Researcher: How does a small protein grip a site where a strand, a loop and a helix meet, mixing backbone hydrogen-bonding groups with greasy and charged side chains? The target is an HPF/RaiA family ribosome-associated protein, and the binder has 94 residues.

Target: MKLTLTHRNHAPSKSIVELIQKELEALKADLQIDEARVHMERSLTDSPPFTASFHLVTPGPDVIVNATDHTLRAAVLKAFQQIMNKISHRHSKRLHRREVAPAIELSRRRPAGGHRSRP

Starting binder: GILRVEETEFVFDDNGDIERLNIRFVFDDNPNVPIPRSYTWEEIMEIIEKAENNEELSEFELYVLAIMRAYYEDSTKDKDLKERLEKIAEKLAQ

This is the structural model for those sequences.
Amino acid sequence: MKLTLTHRNHAPSKSIVELIQKELEALKADLQIDEARVHMERSLTDSPPFTASFHLVTPGPDVIVNATDHTLRAAVLKAFQQIMNKISHRHSKRLHRREVAPAIELSRRRPAGGHRSRP
Amino acid sequence: GILRVEETEFVFDDNGDIERLNIRFVFDDNPNVPIPRSYTWEEIMEIIEKAENNEELSEFELYVLAIMRAYYEDSTKDKDLKERLEKIAEKLAQ
Repeated sequence: MKLTLTHRNHAPSKSIVELIQKELEALKADLQIDEARVHMERSLTDSPPFTASFHLVTPGPDVIVNATDHTLRAAVLKAFQQIMNKISHRHSKRLHRREVAPAIELSRRRPAGGHRSRP
Repeated sequence: GILRVEETEFVFDDNGDIERLNIRFVFDDNPNVPIPRSYTWEEIMEIIEKAENNEELSEFELYVLAIMRAYYEDSTKDKDLKERLEKIAEKLAQ
């Protein structure tokens, strides 16, 4: 997994970078990540001032999230929560589609015969 | 104008270690003309050694040192490098 980390108006410490690396490693259980692009920014005028943006490149759809908070650490943690929500939502949408499709697709015969949804 | 760092980018290897530091510099009176600089880990270590040997440092090199000091400030694993960067900063403040 390739990791690049950009920042404006605030240089992150190694402890923040280690948090990002640890959480990205944990995501590998649920998502194949080929590349992670992380942008962190401190706004000099806005409140909350810290933004953390993640772009995860995958073999499937990319995952893109943006979070803000009053500390950089909080923004990063919020961004990871958004990533987890998107992964969970994609799994829920797949299951819902399968439940509706069999009720409608009488003539075609369903795709679910061998298995449930997969990622 | 005054030289400023507009944006930094850390590129990490597969082990999670810094492979490269990319910095977009600007002069504050001409911020639409970026001055990109790129440093491998080896080049960063050379800048640290220059500073330790009391060689003259450019404004660009001074920003590299400041970025590296901030990065290692809270490290518990890289105590030697943290101490080297702290000593350099003390010398430069004199």

Modeller: Every structure and binding outcome here is computed, not measured. The binder's first strand pairs with the target's strand at Leu3, Leu5 and His7. Its second helix and the following loop meet the target from Ser13 to Glu18. Each step mutates the incumbent, the best binder so far.

Researcher: Will the target be bound less tightly after p.Glu6Gln+p.Tyr71Asp?

Modeller: Yes, far less tightly, by prediction. Binder Tyr71 covers target Ser13, Lys14 and Val17. Aspartate keeps the backbone bond to Lys14 but rests only against Pro12, so losing the ring probably outweighs Gln6's new backbone bond to target Asn9.

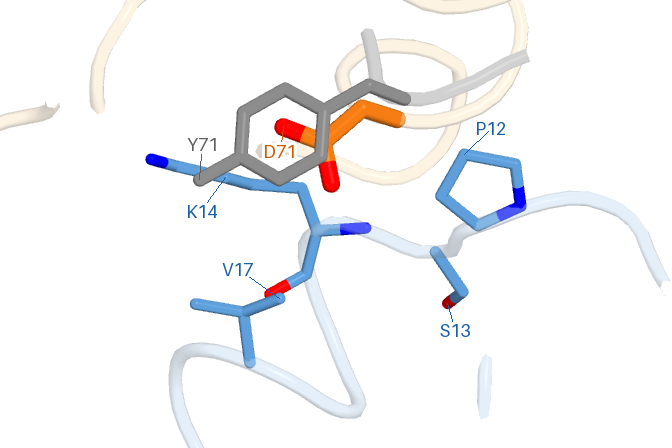
Position 71 with p.Tyr71Asp near target Pro12, Ser13, Lys14 and Val17, the old side chain gray, the new orange and the target blue. The close-ups each come from a single predicted structure, whose polar contacts are dashed; only those that persist from model to model count as bonds in the text.

Researcher: Which binds more tightly, p.Glu6Gln+p.Val11Leu or the incumbent?

Modeller: Neither; the predictions look equivalent. Binder Val11 leans on target Thr4, which leucine only grazes, and binder Glu7 loses its salt bridge to target Arg8. Those contacts seem dispensable, and Gln6's presence here strengthens the case against Asp71. The incumbent stays.

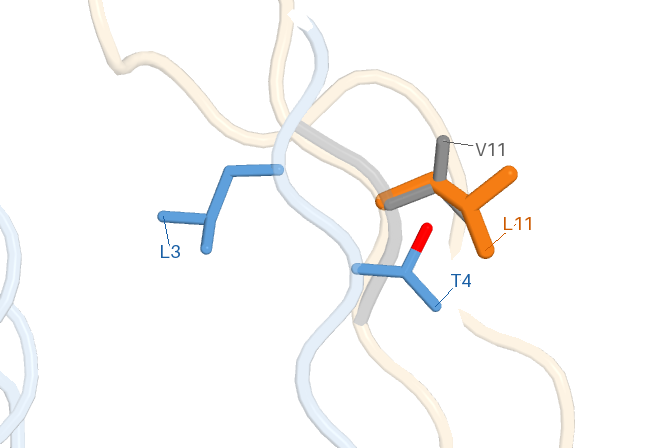
Shown is p.Val11Leu beside target Leu3 and Thr4.

Researcher: How does p.Glu9Leu+p.Ser75Glu change affinity?

Modeller: It probably lowers it, as modelled. Leu9 keeps glutamate's contact with target Thr6 but loses Thr4. Binder Glu75 forms a salt bridge to target Lys14, but Asp78 loses its own, and the new acid may be repelled by target Glu18.

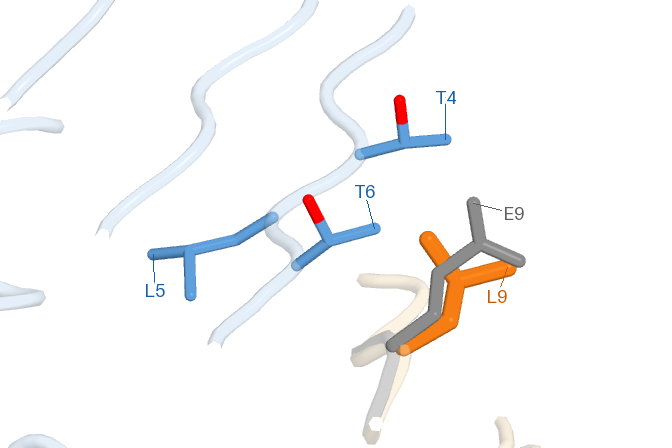
Shown is p.Glu9Leu beside target Thr4, Leu5 and Thr6.

Researcher: Is p.Phe10Lys+p.Asp78Ala a weaker or stronger partner?

Modeller: Weaker, the prediction suggests. Lys10 trades ring packing against target His7 for a hydrogen bond, and Ala78 cannot pair with target Lys14. Either could be costly.

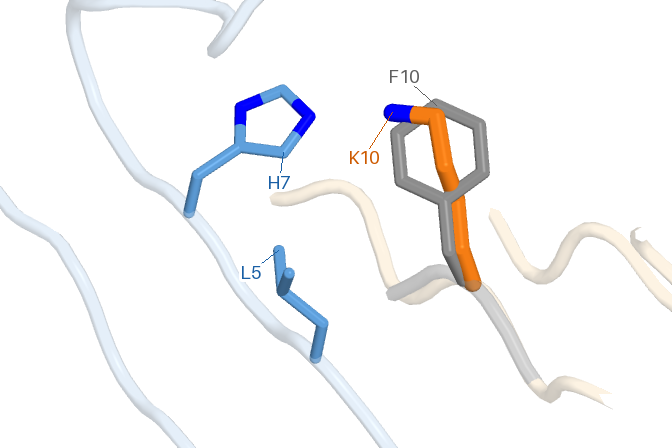
Shown is p.Phe10Lys beside target Leu5 and His7.

Researcher: Does p.Glu7Val+p.Val11Leu+p.Phe12Tyr+p.Tyr72Arg loosen binding?

Modeller: Yes, greatly, by prediction, with no reliable placement to inspect. Binder Phe12 normally sits against target Leu3, Leu5 and Val17, where a hydroxyl may be unwelcome, and Arg72 would bring positive charge near target Lys14.

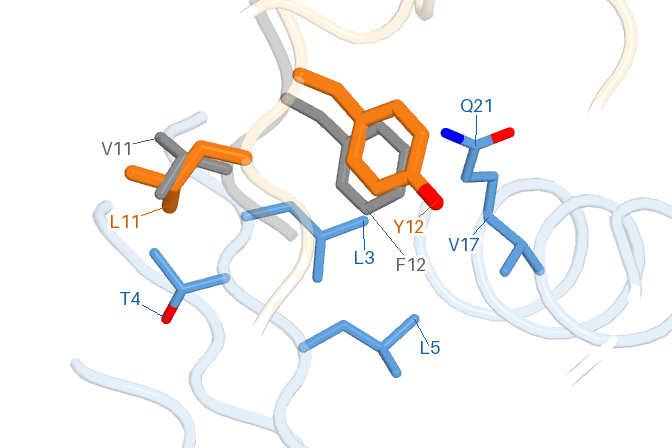
Here p.Phe12Tyr and p.Val11Leu are laid onto the earlier pose, by target Leu3, Leu5 and Val17.

Researcher: Compare p.Phe10Tyr+p.Phe12Leu+p.Asp74Glu+p.Ser75Gln with the incumbent: which holds tighter?

Modeller: The incumbent, by a wide predicted margin. Leu12 still touches target Leu5 but loses Val17 and the backbone pairing with Leu3. Tyr10's packing against target Pro12 and Gln75's hydrogen bond to target Glu18 apparently cannot compensate.

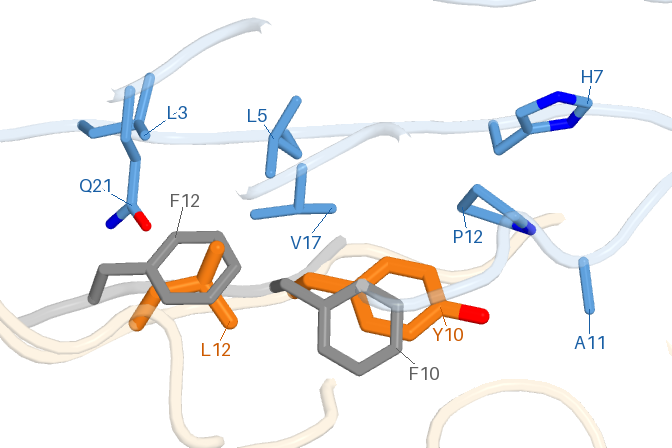
Shown are p.Phe10Tyr and p.Phe12Leu near target Leu3, Leu5, Pro12 and Val17.

Researcher: What does p.Glu6Lys+p.Phe10Leu do to affinity?

Modeller: It probably raises it in the model, and this becomes the incumbent. Leu10 keeps the backbone bond to target Leu5 and shifts its packing from His7 to Pro12, which binder Ile67 now also reaches. Lys6 merely brushes the target. A snugger nonpolar fit around the proline is plausible, though neither mutation is isolated.

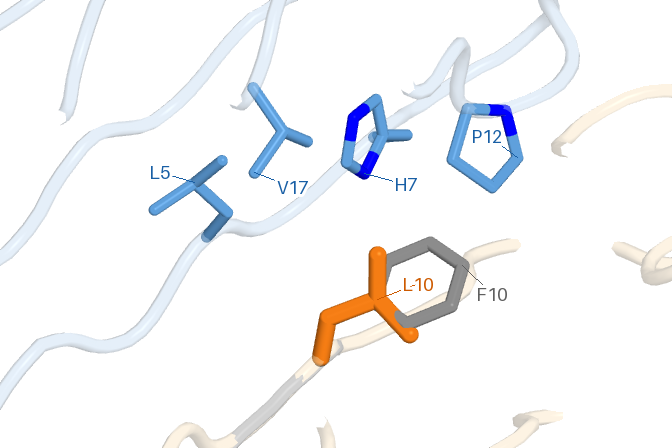
Shown is p.Phe10Leu among target Leu5, His7, Pro12 and Val17.

Researcher: Is p.Glu9Phe+p.Leu10Ile+p.Ala70Val+p.Asp78Glu a stronger or weaker partner?

Modeller: Much weaker, the model indicates. Phe9 moves from target Thr4 to Thr6, which binder Glu7 releases, and Val70 meets target Ala11. Ile10 and Glu78 keep the old contacts, so little here explains so large a drop.

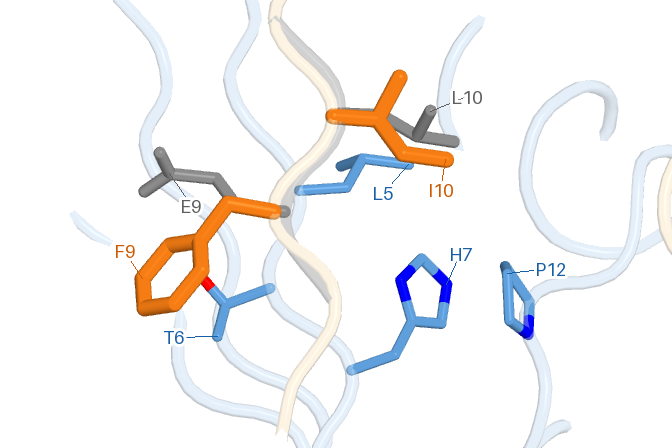
Here p.Leu10Ile and p.Glu9Phe appear by target Leu5, Thr6 and Pro12, the old binder laid onto the new pose.

Researcher: Will binding be looser after p.Leu10Phe+p.Arg24Gln+p.Asp74Leu+p.Ser75Asn?

Modeller: Yes, it is predicted to be far looser. Binder Asp74 hydrogen-bonds to target Ser13 and Ser15, which leucine's side chain cannot do. Phe10 touches target Pro12, but binder Ile67 and Tyr71 let go of it.

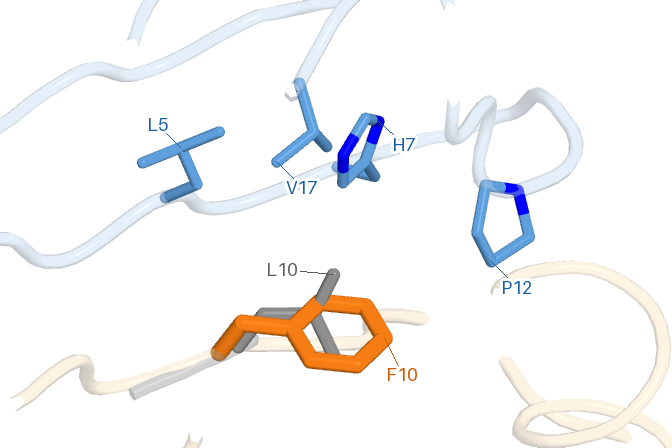
Shown is p.Leu10Phe among target Leu5, His7, Pro12 and Val17.

Researcher: Which binds better, the incumbent or p.Leu10Tyr+p.Phe12Arg+p.Tyr72Met+p.Lys77Gln?

Modeller: The incumbent, by far; the variant has no trustworthy predicted pose. Arg12 would put a charge against greasy target Leu3, Leu5 and Val17, a likely culprit among several.

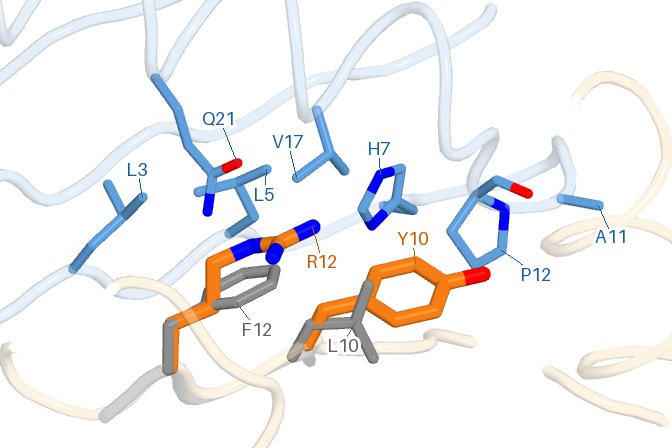
Here p.Leu10Tyr and p.Phe12Arg are laid onto the earlier pose, by target Leu3, Leu5, Pro12 and Val17.

Researcher: How does p.Glu7Tyr+p.Glu9Ala+p.Leu10Lys+p.Arg24Lys affect affinity?

Modeller: It is expected to lower it sharply. Tyr7 shifts from target Thr6 to Arg8, and Ala9 from Thr4 to Thr6. Lys10 again hydrogen-bonds to target His7, while binder positions 10, 67 and 71 all lose target Pro12. A polar bond seems poor payment for that packing.

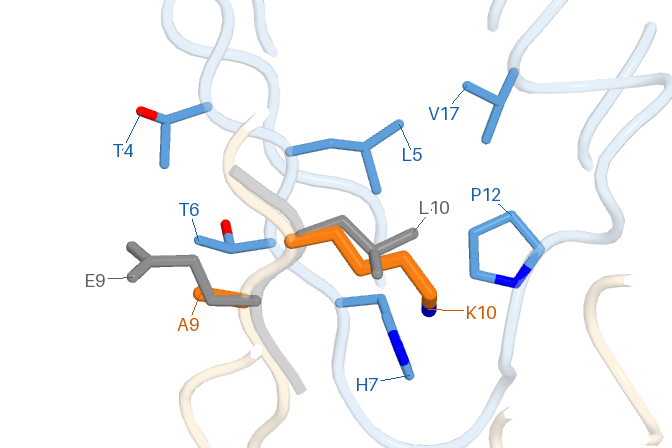
Shown are p.Leu10Lys and p.Glu9Ala near target Thr4, Thr6, His7 and Pro12.

Researcher: Does p.Leu10Asn+p.Val11Met+p.Ala70Asn+p.Tyr71His make a weaker or stronger partner?

Modeller: Far weaker, it appears from the model. Asn10 and His71 both give up target Pro12, although histidine retains Lys14 and Val17. Asn70 gains a hydrogen bond to the backbone of target Ala11, seemingly too little in return.

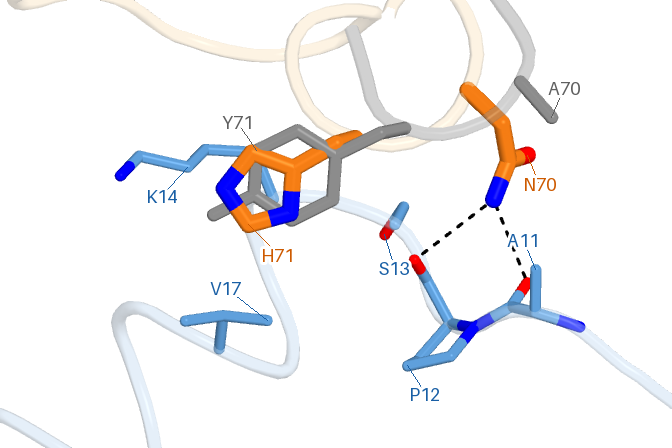
Shown are p.Tyr71His and p.Ala70Asn near target Ala11, Pro12, Lys14 and Val17.

Researcher: Is the target held less tightly after p.Glu7Asn+p.Arg24Asn+p.Ala70Ile+p.Lys77Glu?

Modeller: Yes, much less, as computed. Asn7 loses target Thr6, and Glu77 brings like charge near target Glu18. Bulkier Ile70 meets target His10 while binder Ile67 and Tyr71 lose target Pro12, suggesting that the loop sits differently.

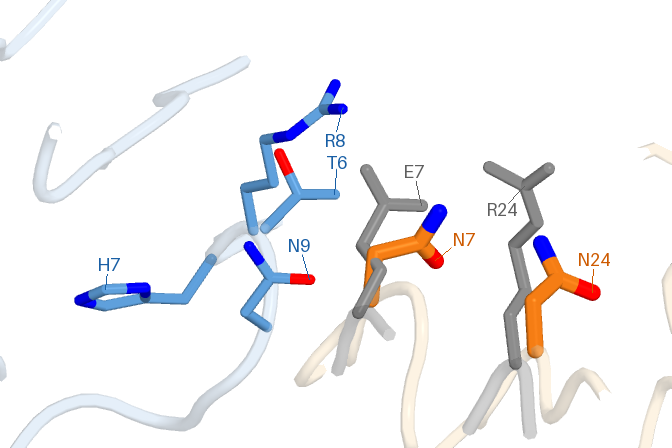
Shown are p.Glu7Asn and p.Arg24Asn near target Thr6, His7, Arg8 and Asn9.

Researcher: Between p.Thr8Ile+p.Glu9Ala+p.Tyr71Asn+p.Ser75Pro and the incumbent, which binds more tightly?

Modeller: The incumbent, by a large computed margin. Ile8 adds packing against target Pro12, but Asn71 keeps only that proline from tyrosine's broad footprint, and binder Asp78 loses target Lys14. Shrinking position 71 again looks costly, though Pro75 may also disturb the binder's loop.

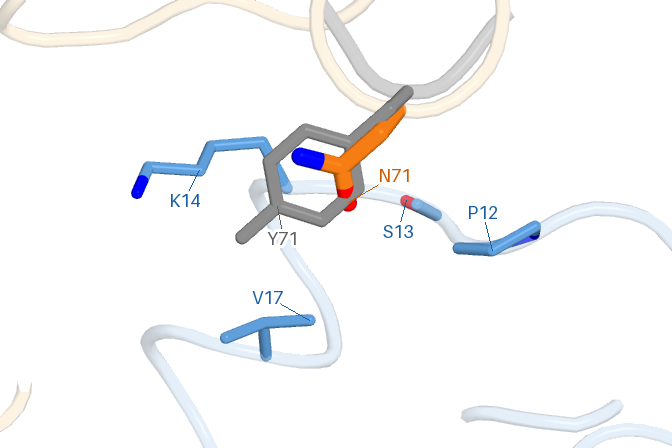
Shown is p.Tyr71Asn near target Pro12, Ser13, Lys14 and Val17.

Researcher: How does affinity respond to p.Lys6Trp+p.Glu7Tyr+p.Leu10Val+p.Lys77His?

Modeller: The prediction is a steep fall. Tyr7 still lies against target Thr6 and Val10 against target Pro12, while Trp6 and His77 only skim the surface. The contacts don't account for this result.

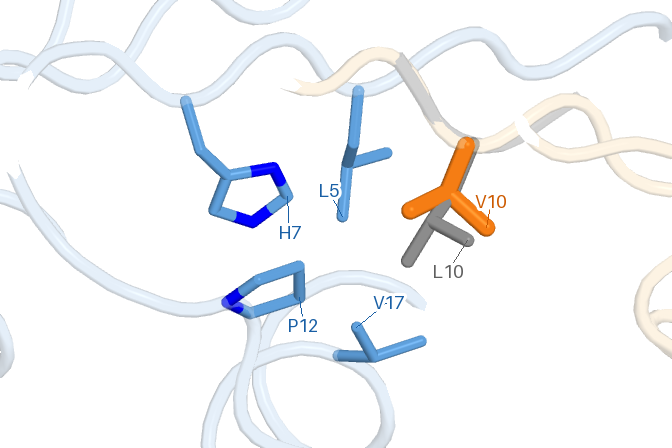
Shown is p.Leu10Val among target Leu5, His7, Pro12 and Val17.

Researcher: Is p.Leu10Phe+p.Lys77Glu+p.Asp78Thr+p.Ile88Val a weaker or stronger partner?

Modeller: Weaker, by prediction. Phe10 touches target His7 and Pro12, but binder Ile67 loses the proline. Thr78 forfeits the salt bridge to target Lys14, and Glu77 faces target Glu18, so charge probably contributes.

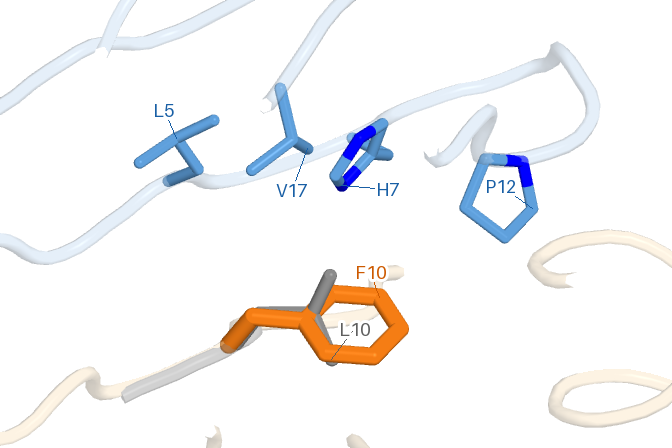
Shown is p.Leu10Phe beside target Leu5, His7, Pro12 and Val17.

Researcher: Will p.Leu10Ala+p.Ala70Val weaken binding?

Modeller: Yes, severely, in the model. Ala10 keeps its backbone bond but no longer reaches target Pro12. Val70 now meets the proline, yet binder Ile67 loses it and Gly16 loses its bond to target Gln21. Bulk at 70 apparently cannot replace leucine at 10.

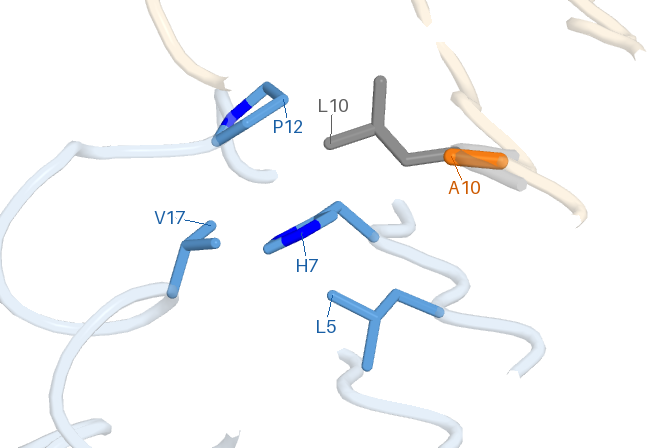
Shown is p.Leu10Ala among target Leu5, His7, Pro12 and Val17.

Researcher: Which is the tighter binder, p.Leu10Ile+p.Ile67Met+p.Ala70Met+p.Asp74Pro or the incumbent?

Modeller: The incumbent, predicted to lead by far. Met67 keeps target Pro12, but Ile10 loses it, and Pro74 drops the hydrogen bonds to target Ser13 and Ser15. Binder Phe12 also slips off target Val17, so the damage looks distributed.

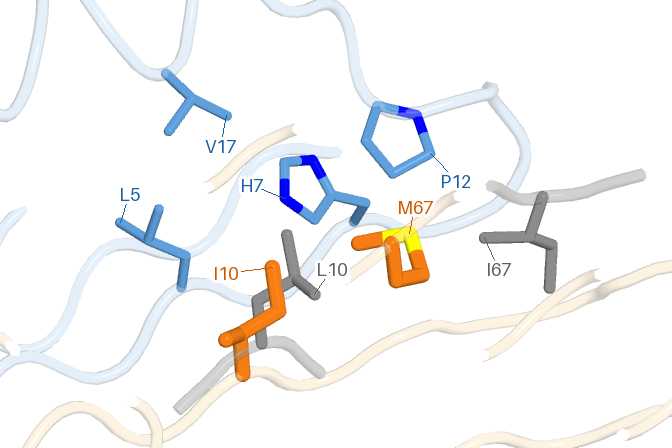
Shown are p.Leu10Ile and p.Ile67Met near target Leu5, His7, Pro12 and Val17.

Researcher: How does p.Thr8Val+p.Glu9Gln+p.Thr40Ser+p.Lys77Ser change affinity?

Modeller: It probably raises it, as computed, so all four mutations are kept. Val8 swaps a hydroxyl for a methyl and nestles against target Pro12. Gln9 keeps target Thr4 and adds a hydrogen bond to Thr6, while binder Leu10 gains target His7. Ser40 and Ser77 make little or no contact, so the strand is the likelier source, though no mutation is isolated.

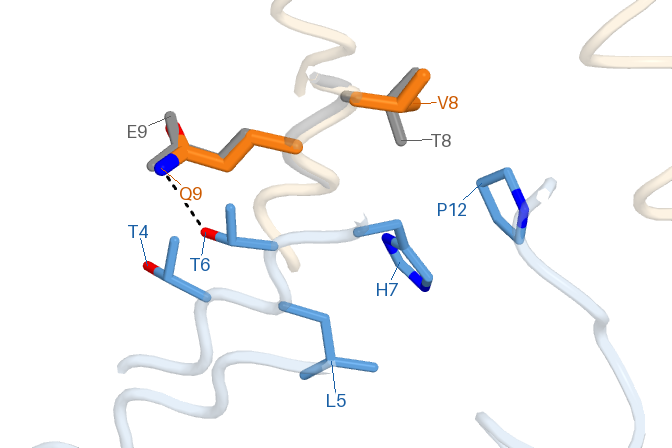
Shown are p.Thr8Val and p.Glu9Gln near target Thr4, Thr6, His7 and Pro12.

Researcher: Which design is best overall?

Modeller: That one, carrying p.Glu6Lys+p.Thr8Val+p.Glu9Gln+p.Phe10Leu+p.Thr40Ser+p.Lys77Ser. It is predicted to bind far better than the start, with a confidently modelled interface.

Final binder: GILRVKEVQLVFDDNGDIERLNIRFVFDDNPNVPIPRSYSWEEIMEIIEKAENNEELSEFELYVLAIMRAYYEDSTSDKDLKERLEKIAEKLAQ

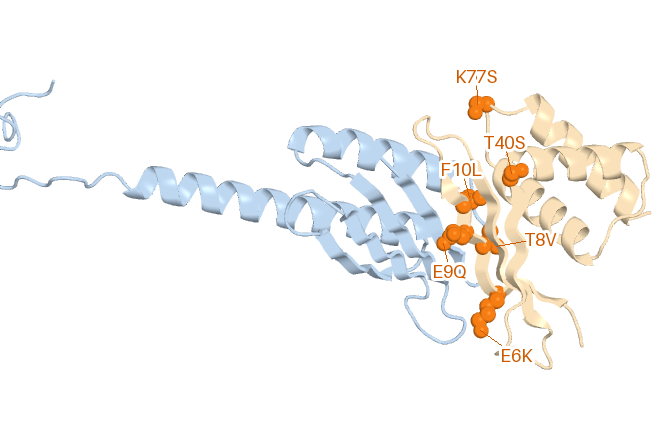
The final complex has the target pale blue, the binder pale orange and the changed side chains as orange spheres.

Researcher: What does this target want from a binder?

Modeller: The predictions favor a strand whose positions 8, 10 and 12 pair with the backbone of target His7, Leu5 and Leu3. They favor nonpolar cover for target Pro12 from binder Val8, Leu10, Ile67 and Tyr71, with Phe12 against the target's leucines and Val17, and Gln9 bonding to target Thr6. Along the target's helix, they favor binder Asp74 bonding to the serines, with Tyr71, Tyr72 and Asp78 around target Lys14.

They disfavor variants with polar or tiny residues at binder position 10, replacements for Phe12 or Tyr71, anything larger than alanine at 70, nonpolar residues at 74, or acids near target Glu18. Because the mutations come in groups, these preferences remain inferences.